Substitutions at the interface of a nanobody with a bacterial acylphosphatase

The starting design was a 116-residue nanobody, modelled against a bacterial acylphosphatase at a site where a helix runs beside strands of the enzyme's sheet. Every structure and every change in binding described here was predicted by computation, and none was measured.

Target sequence: MKKELSAIVSGRVQGVGFRYFICRKARTLNVFGWVKNRPDGKVEALIAGEEVDLERMSFELRQGPSGSRVDECELVWKPYTQSFTSFKVMH

Starting nanobody: EVQLQASGGGLVQAGGSLRLSCAASRSVSNIFSSGWYRQAPGKQRELVASIGQFGAAIYPDSVKGRFAISRDNAENTVYLQMNSLKPEDTAVYYCNTFLNGGRDFWGQGTQVTVSS

The predicted pose of the binder on its target:
């Protein structure tokens, strides 16, 4: 069943390759959407795909790449409302 | 505040089965996922099973096909059925409930020991 996953990740998450890490995982899992750095130092993502693949993404978001520290990861399930065709790093 | 009580561990022969239970002290709303983790001496805690709000379950390859997570919302309980147990499954098992918004709760561990 397709869903959307909204994420806001806090900690040492900018400048450590976090967005690239998430983009790479999203391509491996064939999920789509976007990830961006926020002005407040957090990383934000909206990811669409199958529920099982989004659950796997949630653990990647909570762990982050080596060199990061995830202090908090806010995750929300949302209805599937958009048909994304790629996964993008947004600026 | 919600407390999680993990139970069902014990000593079992290789090839045997155990069923772990994680009971919440009250009903919990806004659950993102529930899961089981394990930690063997000298190792980091690792995910064993997770079940999402809508029932999709994920497992690492080390337990896939042998373990099954399920949820009973009427009993506020999450289960882990462990079959075909191996000595390498020996660990303390912890349950966790992860809420929307990022807060989580952990149960105390329950020891699982698998003898050869």
């Amino acid at each position: 069943m397709k869903k959307e996953l909204s994420a806001i990740v806090s900690g040492r998450v900018q400048g450590v390759g976090f967005r690239y890490f998430i983009c790479r995982k999203a391509r491996t899992l064939n999920v789509f959407g976007w990830v961006k750095n926020r002005p407040d130092g957090k990383v934000e993502a909206l990811i669409a795909g199958e529920e099982v693949d989004l659950e796997r993404m949630s653990f990647e978001l909570r762990q982050g790449p080596s060199g990061s520290r995830v202090d908090e990861c806010e995750l929300v399930w949302k209805p599937y409302t958009q048909s994304f065709t790629s996964f993008k790093v947004m600026h | 505040e919600v407390q999680l009580q993990a139970s069902g561990g014990g000593l079992v022969q290789a090839g045997g089965s155990l069923r772990l239970s994680c009971a919440a002290s009250r009903s919990v709303s806004n659950i993102f996922s529930s899961g089981w983790y394990r930690q063997a001496p000298g190792k980091q805690r690792e995910l064993v099973a997770s079940i999402g709000q809508f029932g999709a379950a994920i497992y690492p390859d080390s337990v896939k096909g042998r373990f099954a997570i399920s949820r009973d919302n009427a009993e506020n309980t999450v289960y882990l059925q462990m079959n075909s147990l191996k000595p390498e499954d020996t660990a303390v098992y912890y349950c966790n409930t992860f809420l929307n918004g990022g807060r989580d709760f952990w149960g105390q561990g329950t020891q699982v020991t698998v003898s050869s």

Residues are numbered sequentially along each chain, not by an antibody scheme. The nanobody's CDR2 lay along the helix, hydrogen bonding to target Glu55 through Ser50 and the backbone of Ile51 and Gly52, and to target Glu51 through the backbone of Phe54, Gly55 and Ala56. Nanobody Ile58 rested on target Glu55, Arg56 and Phe59. From CDR1, Phe32 reached between helix and sheet, while Phe98 of CDR3 leaned on target Arg62 and Leu75. Each mutant of the nanobody was made from, and compared with, the best design so far, termed the baseline.

Ser50Arg + Phe54Asn was predicted to impair binding severely. Ser50 had bonded to target Glu55 beside target Phe59, and Phe54 had covered target Lys3, Glu51 and Trp77. The mutant could not be placed reliably, so its contacts were unknown. Arginine may have been too large despite a charge suited to glutamate, but its effect could not be separated from the loss of the aromatic ring.

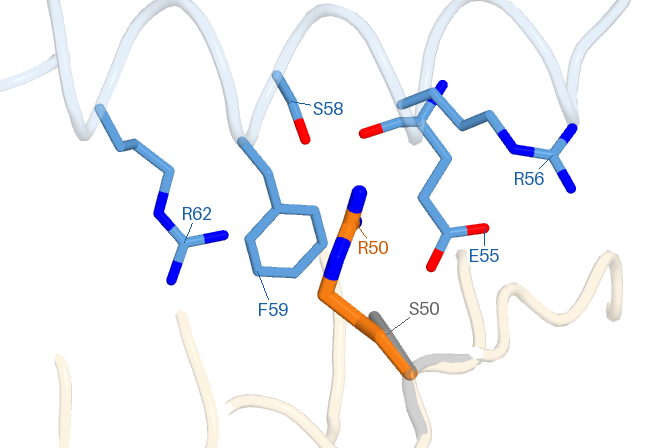
Ser50Arg laid onto the earlier pose near target Glu55 and Phe59, with the old side chain gray, the new one orange and target residues blue. These views use one predicted model apiece and draw its polar contacts as dashes; the discussion ignores those that don't recur across predictions.

Phe54Ala alone reduced predicted binding. Alanine still touched target Glu51, but the backbone bond to it was gone, as were the ring's contacts with target Lys3 and Trp77. Nanobody Phe32 and Ser50 lost hydrogen bonds, while Tyr37 and Asn100 gained them. In this background, the ring probably helped to seat its neighbours.

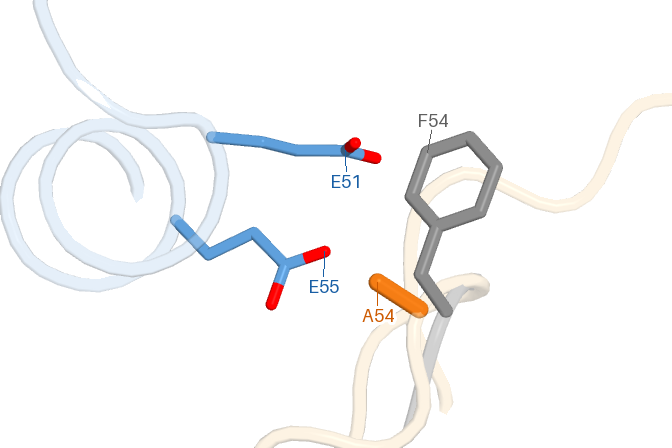
Phe54Ala near target Glu51 and Glu55, with the old binder laid onto the new pose.

Phe32Val + Gly55Leu was inferior by the score. Phe32 had nestled among target Leu5, Ser58, Leu75 and Trp77, whereas valine only grazed target Leu75. Leu55 made no lasting contact where glycine had bonded to target Glu51, and the nanobody shifted. An underfilled hydrophobic patch, a distorted CDR2 turn or both could have been responsible.

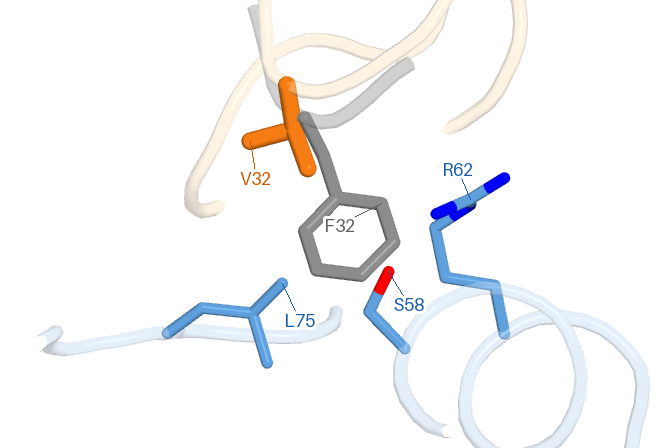
Phe32Val near target Ser58, Arg62 and Leu75, with the old binder laid onto the new pose.

With Val28Ile, predicted binding was reduced. Neither side chain at this CDR1 position engaged the target consistently. Elsewhere, nanobody Phe32 lost its backbone bond to target Trp77 and nanobody Tyr59 gained one to target Arg56, so any effect of the added carbon was presumably indirect.

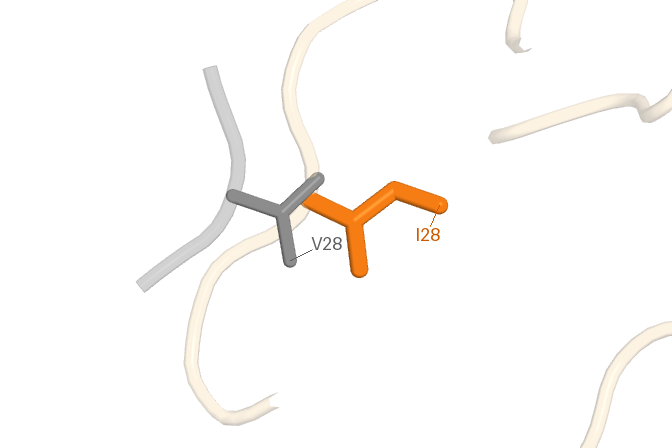
Val28Ile, with no target residue near enough to be drawn.

Gly52Tyr + Gln53Ile was far inferior by the score. The backbone of Gly52 had bonded to target Glu55, and Gln53 had lain against target Trp77, but no dependable model of the mutant complex emerged. A loop passing so close to the helix plausibly had no room for tyrosine, although isoleucine may also have contributed.

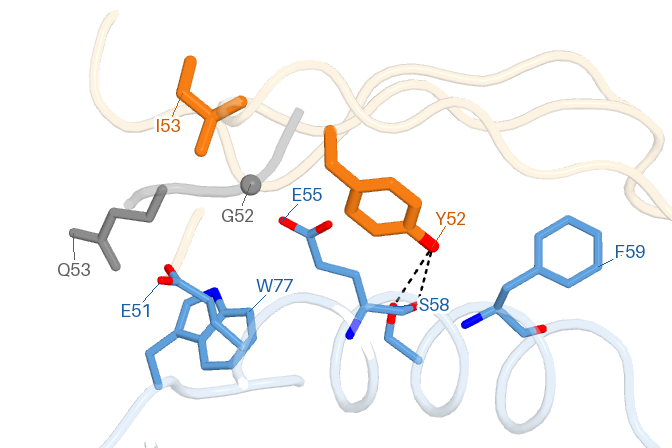
Gly52Tyr + Gln53Ile near target Glu51, Glu55 and Trp77.

Phe54Gln + Ile58His greatly reduced predicted binding and left the nanobody's position uncertain. Both substitutions replaced hydrophobic CDR2 side chains with more polar ones, where Phe54 had met target Trp77 and Ile58 had met target Phe59. Weakening the cover over both aromatic residues at once may have been more than the interface could absorb.

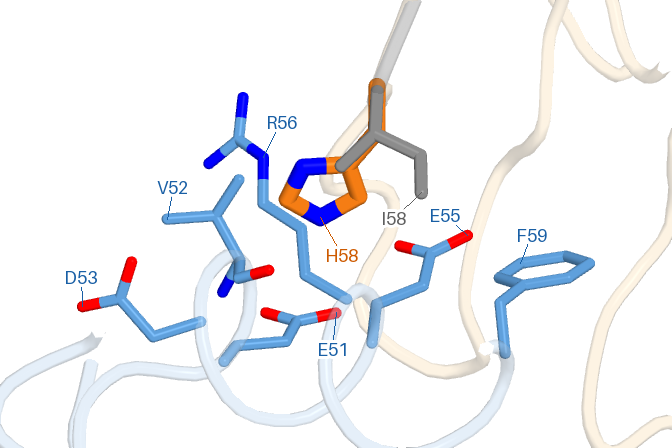
Ile58His laid onto the earlier pose near target Glu55, Arg56 and Phe59.

At the same positions, Phe54Ser + Ile58Val was predicted to impair binding. Serine scarcely reached target Glu51, and valine kept hold of target Arg56 but not of target Glu55 or Phe59. Nanobody Phe32 and Gln53 also lost interactions with target Trp77. The shorter side chains apparently buried less surface, though the share of each was unresolved.

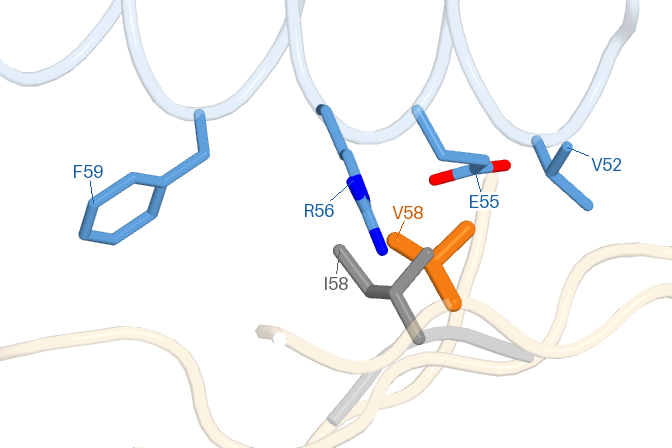
Ile58Val near target Val52, Glu55, Arg56 and Phe59.

Gln53Pro + Phe98Leu was predicted to improve binding and became the baseline. Proline preserved the contact with target Trp77, while leucine only brushed target Arg62 and Leu75, against which the phenyl ring had rested. Nanobody Phe32 gained contact with target Val76, and Ala56 lost its backbone bond to target Glu51. Proline may have stiffened CDR2 in a useful shape, or leucine may have let the loops settle, but neither was tested alone.

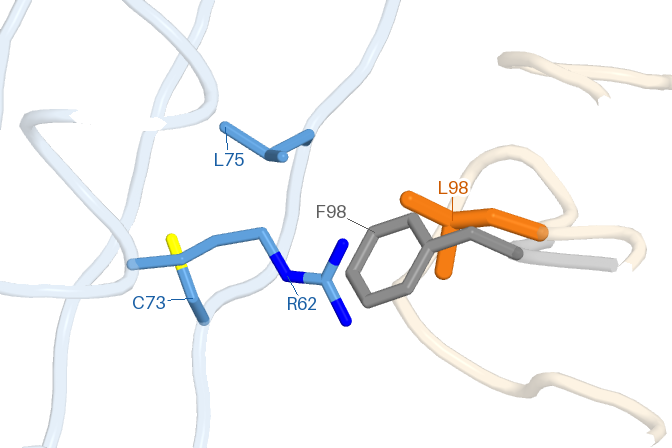
Phe98Leu near target Arg62, Cys73 and Leu75.

For Ala56Tyr + Ala57Arg, predicted binding fell sharply. In CDR2, Ala56 had sat against target Glu51 and Val52, with Ala57 at the margin of target Val52 and Glu55. No trustworthy arrangement was found for the mutant. Crowding against the helix was a likely cause, since both replacements were much larger than alanine.

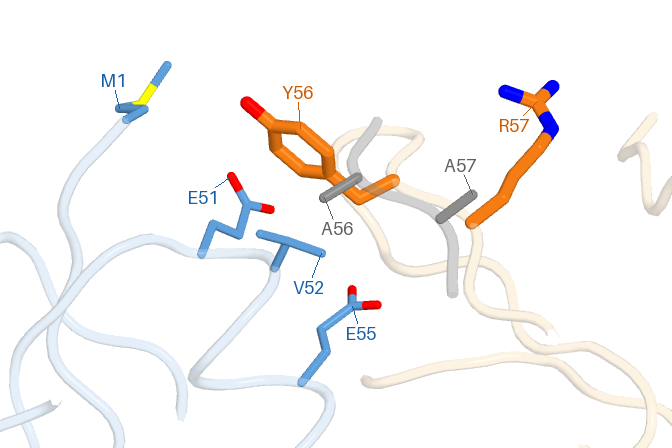
Ala56Tyr + Ala57Arg near target Glu51, Val52 and Glu55.

Val28Ile + Asp104Gln was superior by the score, and both substitutions joined the baseline. Position 28 again stayed clear of the target, while in CDR3 a salt bridge from Asp104 to target Arg62 gave way to a glancing contact from glutamine. These contacts did not explain the gain. Val28Ile had been unfavorable alone, but in a different background, so the credit could not simply pass to Asp104Gln.

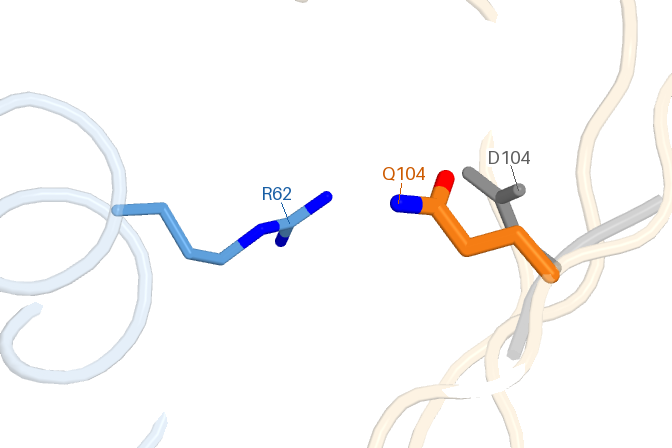
Asp104Gln beside target Arg62.

Gly102Met + Gln104Phe was predicted to impair binding greatly. Methionine remained at the fringe of target Cys73 and Glu74 without glycine's slight contact with target Leu75, and position 104 moved from target Arg62 to target Cys73. The whole nanobody shifted: its Ser33, Leu47 and Ser50 engaged target Arg62, while the bonds from Phe32 to target Trp77 and from Ser50 to target Glu55 broke. Added bulk in CDR3 may have levered the other loops out of place.

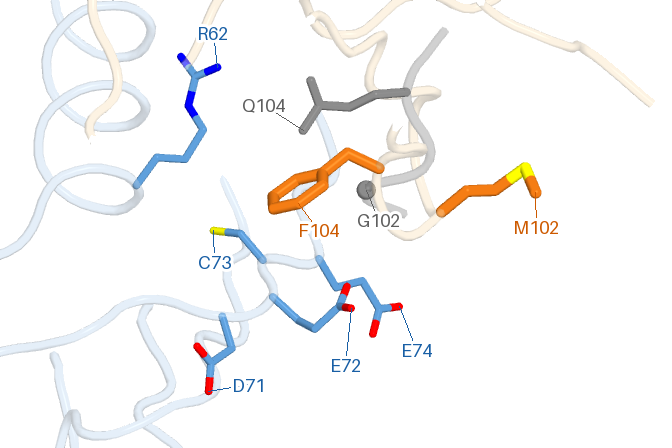
Gly102Met + Gln104Phe near target Arg62, Cys73 and Glu74.

Ile51Lys + Leu98Pro was much inferior to the baseline by the score. Lysine lacked the backbone bond that Ile51 had made to target Glu55. Proline did settle on target Leu75, but in an altered pose that drew nanobody Phe32 away from target Leu5 and Ser58. Either a charge at a normally inward-facing position or a backbone constraint at the base of CDR3 could have deformed the binding surface.

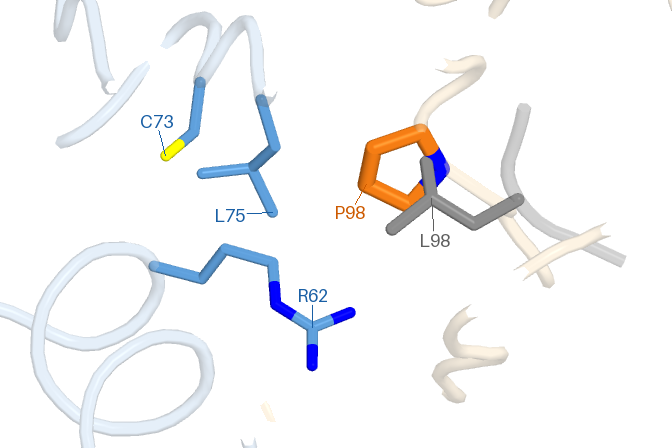
Leu98Pro near target Arg62, Cys73 and Leu75.

Ile58Gly reduced predicted binding. Isoleucine had spanned target Glu55, Arg56 and Phe59, and glycine retained only a faint contact with the last of these. The nanobody moved, its Ser33 and Ser50 bonding to target Arg62 as Phe32 lost its bond to target Trp77. This single substitution suggested that the branched hydrophobic side chain helped to hold CDR2 on the helix.

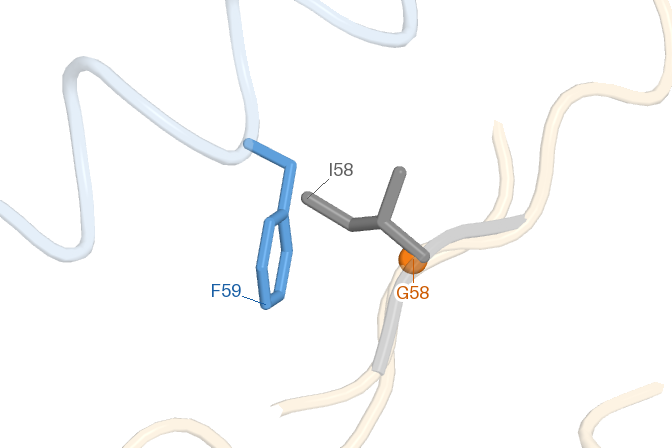
Ile58Gly near target Phe59, with the old binder laid onto the new pose.

With Gly52Gln + Asn100Lys, predicted binding was greatly reduced, and the complex could not be modelled with confidence. In the baseline, Gly52 had bonded to target Glu55, while Asn100 of CDR3 had touched target Val76 and bonded to the backbone of target Trp77. The pair may therefore have disturbed the hold on helix and strand together.

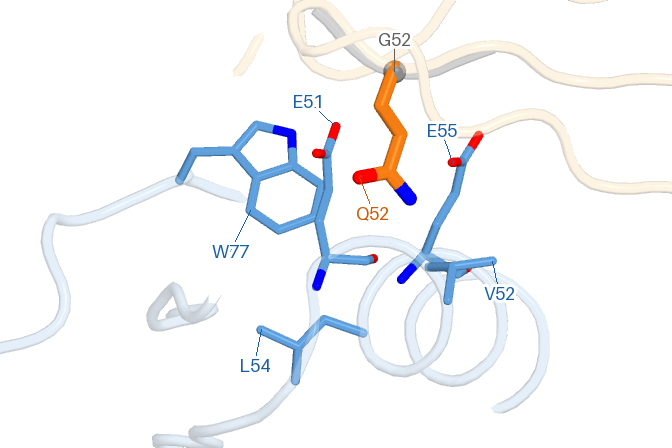
Gly52Gln laid onto the earlier pose near target Glu51, Glu55 and Trp77.

Phe54Ala, repeated on the current baseline, left predicted binding essentially unchanged and was not retained. Alanine gave up the ring's contacts with target Lys3, Glu51 and Trp77, and the nanobody shifted so that its Ser33, Leu47 and Ser50 met target Arg62. These interactions may have compensated, although they also appeared in inferior mutants. The cost of removing the ring seemed to depend on the rest of the design.

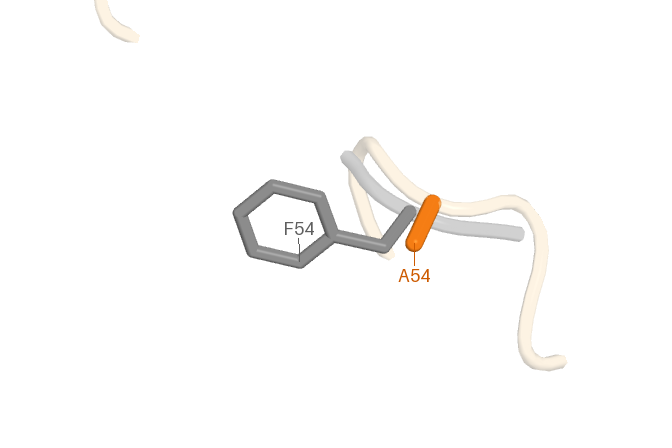
Phe54Ala with the old binder laid onto the new pose and no target residue near enough to be drawn.

Pro53Asn was about level with the baseline by the score, and proline was kept. Position 53 exchanged its contact with target Trp77 for a backbone bond to target Glu55, and the nanobody again moved to engage target Arg62. Polar gains may have roughly balanced the lost interactions.

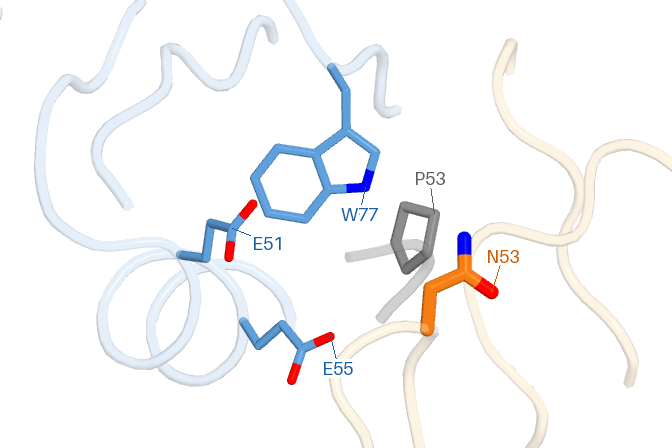
Pro53Asn near target Glu51, Glu55 and Trp77.

Phe32Asn was predicted to impair binding. Of the surface formed by target Leu5, Ser58, Leu75, Val76 and Trp77, asparagine reached only Leu75, and the backbone bond to target Trp77 disappeared. Nanobody Ser50 switched from target Glu55 to target Arg62. A small amide was probably a poor substitute for an aromatic ring on this mostly hydrophobic patch.

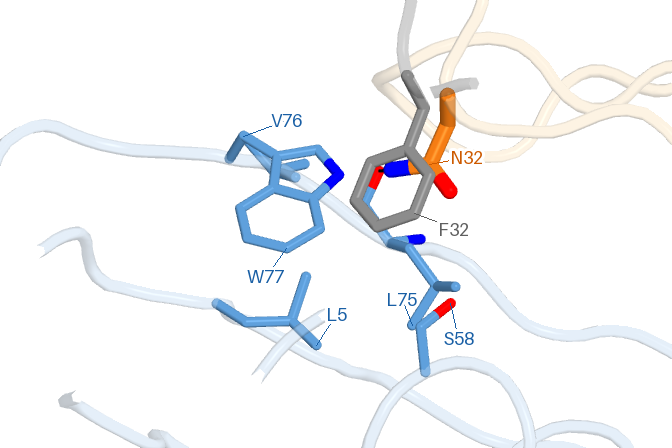
Phe32Asn among target Leu5, Ser58, Leu75, Val76 and Trp77.

Gly52Leu sharply reduced predicted binding. Glycine had brought the backbone within bonding distance of target Glu55, whereas the mutant had no well-defined placement. Made alone, this substitution showed that a change at position 52 sufficed for a large predicted loss. Together with the tyrosine and glutamine mutants, it implied that the loop needed the small size or backbone freedom of glycine.

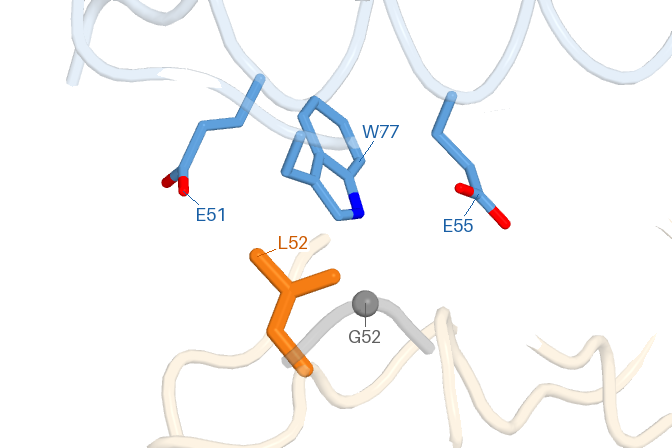
Gly52Leu near target Glu51, Glu55 and Trp77.

Gly101Ser improved predicted binding and was carried forward. Gly101 in CDR3 had made a backbone-to-backbone hydrogen bond with target Leu75. Serine only skimmed target Cys73 and Glu74, but the neighbouring Asn100 took over the bond and also settled against target Leu75. Nanobody Ile58 gained contact with target Val52, while Phe32, Tyr37 and Ala56 lost some packing. The benefit probably came from a repositioned loop more than from contacts of the serine itself.

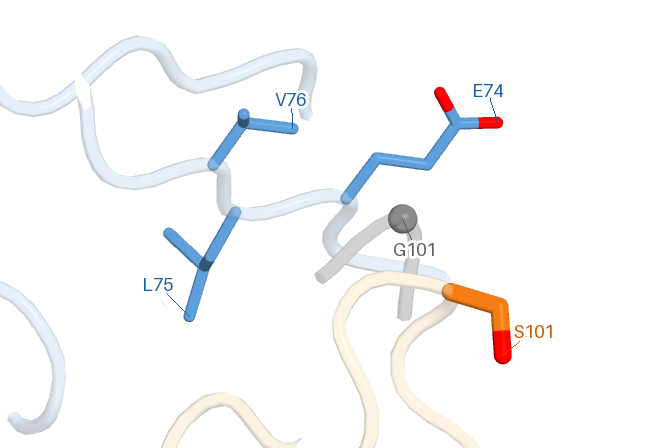
Gly101Ser near target Glu74, Leu75 and Val76.

The best design overall was thus Val28Ile + Gln53Pro + Phe98Leu + Gly101Ser + Asp104Gln. It was far superior to the starting nanobody by the score, and its interface was predicted with confidence.

Final nanobody: EVQLQASGGGLVQAGGSLRLSCAASRSISNIFSSGWYRQAPGKQRELVASIGPFGAAIYPDSVKGRFAISRDNAENTVYLQMNSLKPEDTAVYYCNTLLNSGRQFWGQGTQVTVSS

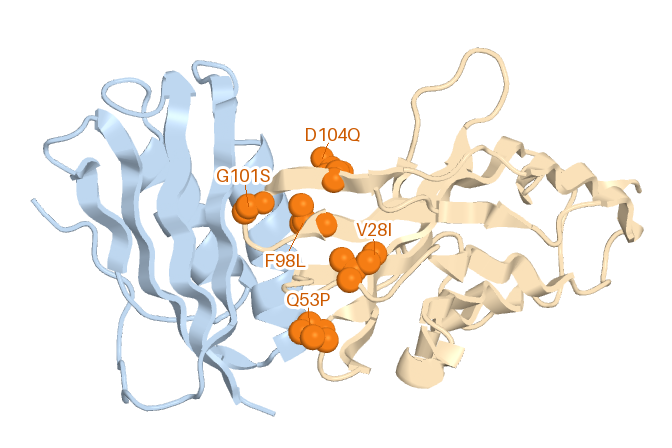
The whole final complex, with the target pale blue, the nanobody pale orange and the side chains that differ from the start as orange spheres.

Taken together, the predictions favored a binder that combined hydrophobic cover with close backbone hydrogen bonding. They favored a large aromatic residue at nanobody position 32, over target Leu5, Leu75 and Trp77, and a branched hydrophobic residue of isoleucine's size at position 58, across the helix to target Phe59. Near target Glu51 and Glu55 they favored a compact CDR2, most clearly glycine at position 52 and, on the weaker evidence of paired substitutions, small residues at positions 50 and 55 to 57. Beside target Trp77, phenylalanine was the safer choice at position 54, though dispensable in one background, and position 53 accepted proline or asparagine.

In CDR3, the predictions favored serine at position 101, with Asn100 pairing against the backbone of target Leu75. In the final model Leu98 lay against target Arg62 and Gln104 hydrogen bonded to it, although neither was shown to help independently. The changes to avoid, by these predictions, were added bulk where CDR2 hugged the helix, smaller or polar residues at positions 32 and 58, and large hydrophobic residues introduced together at positions 102 and 104.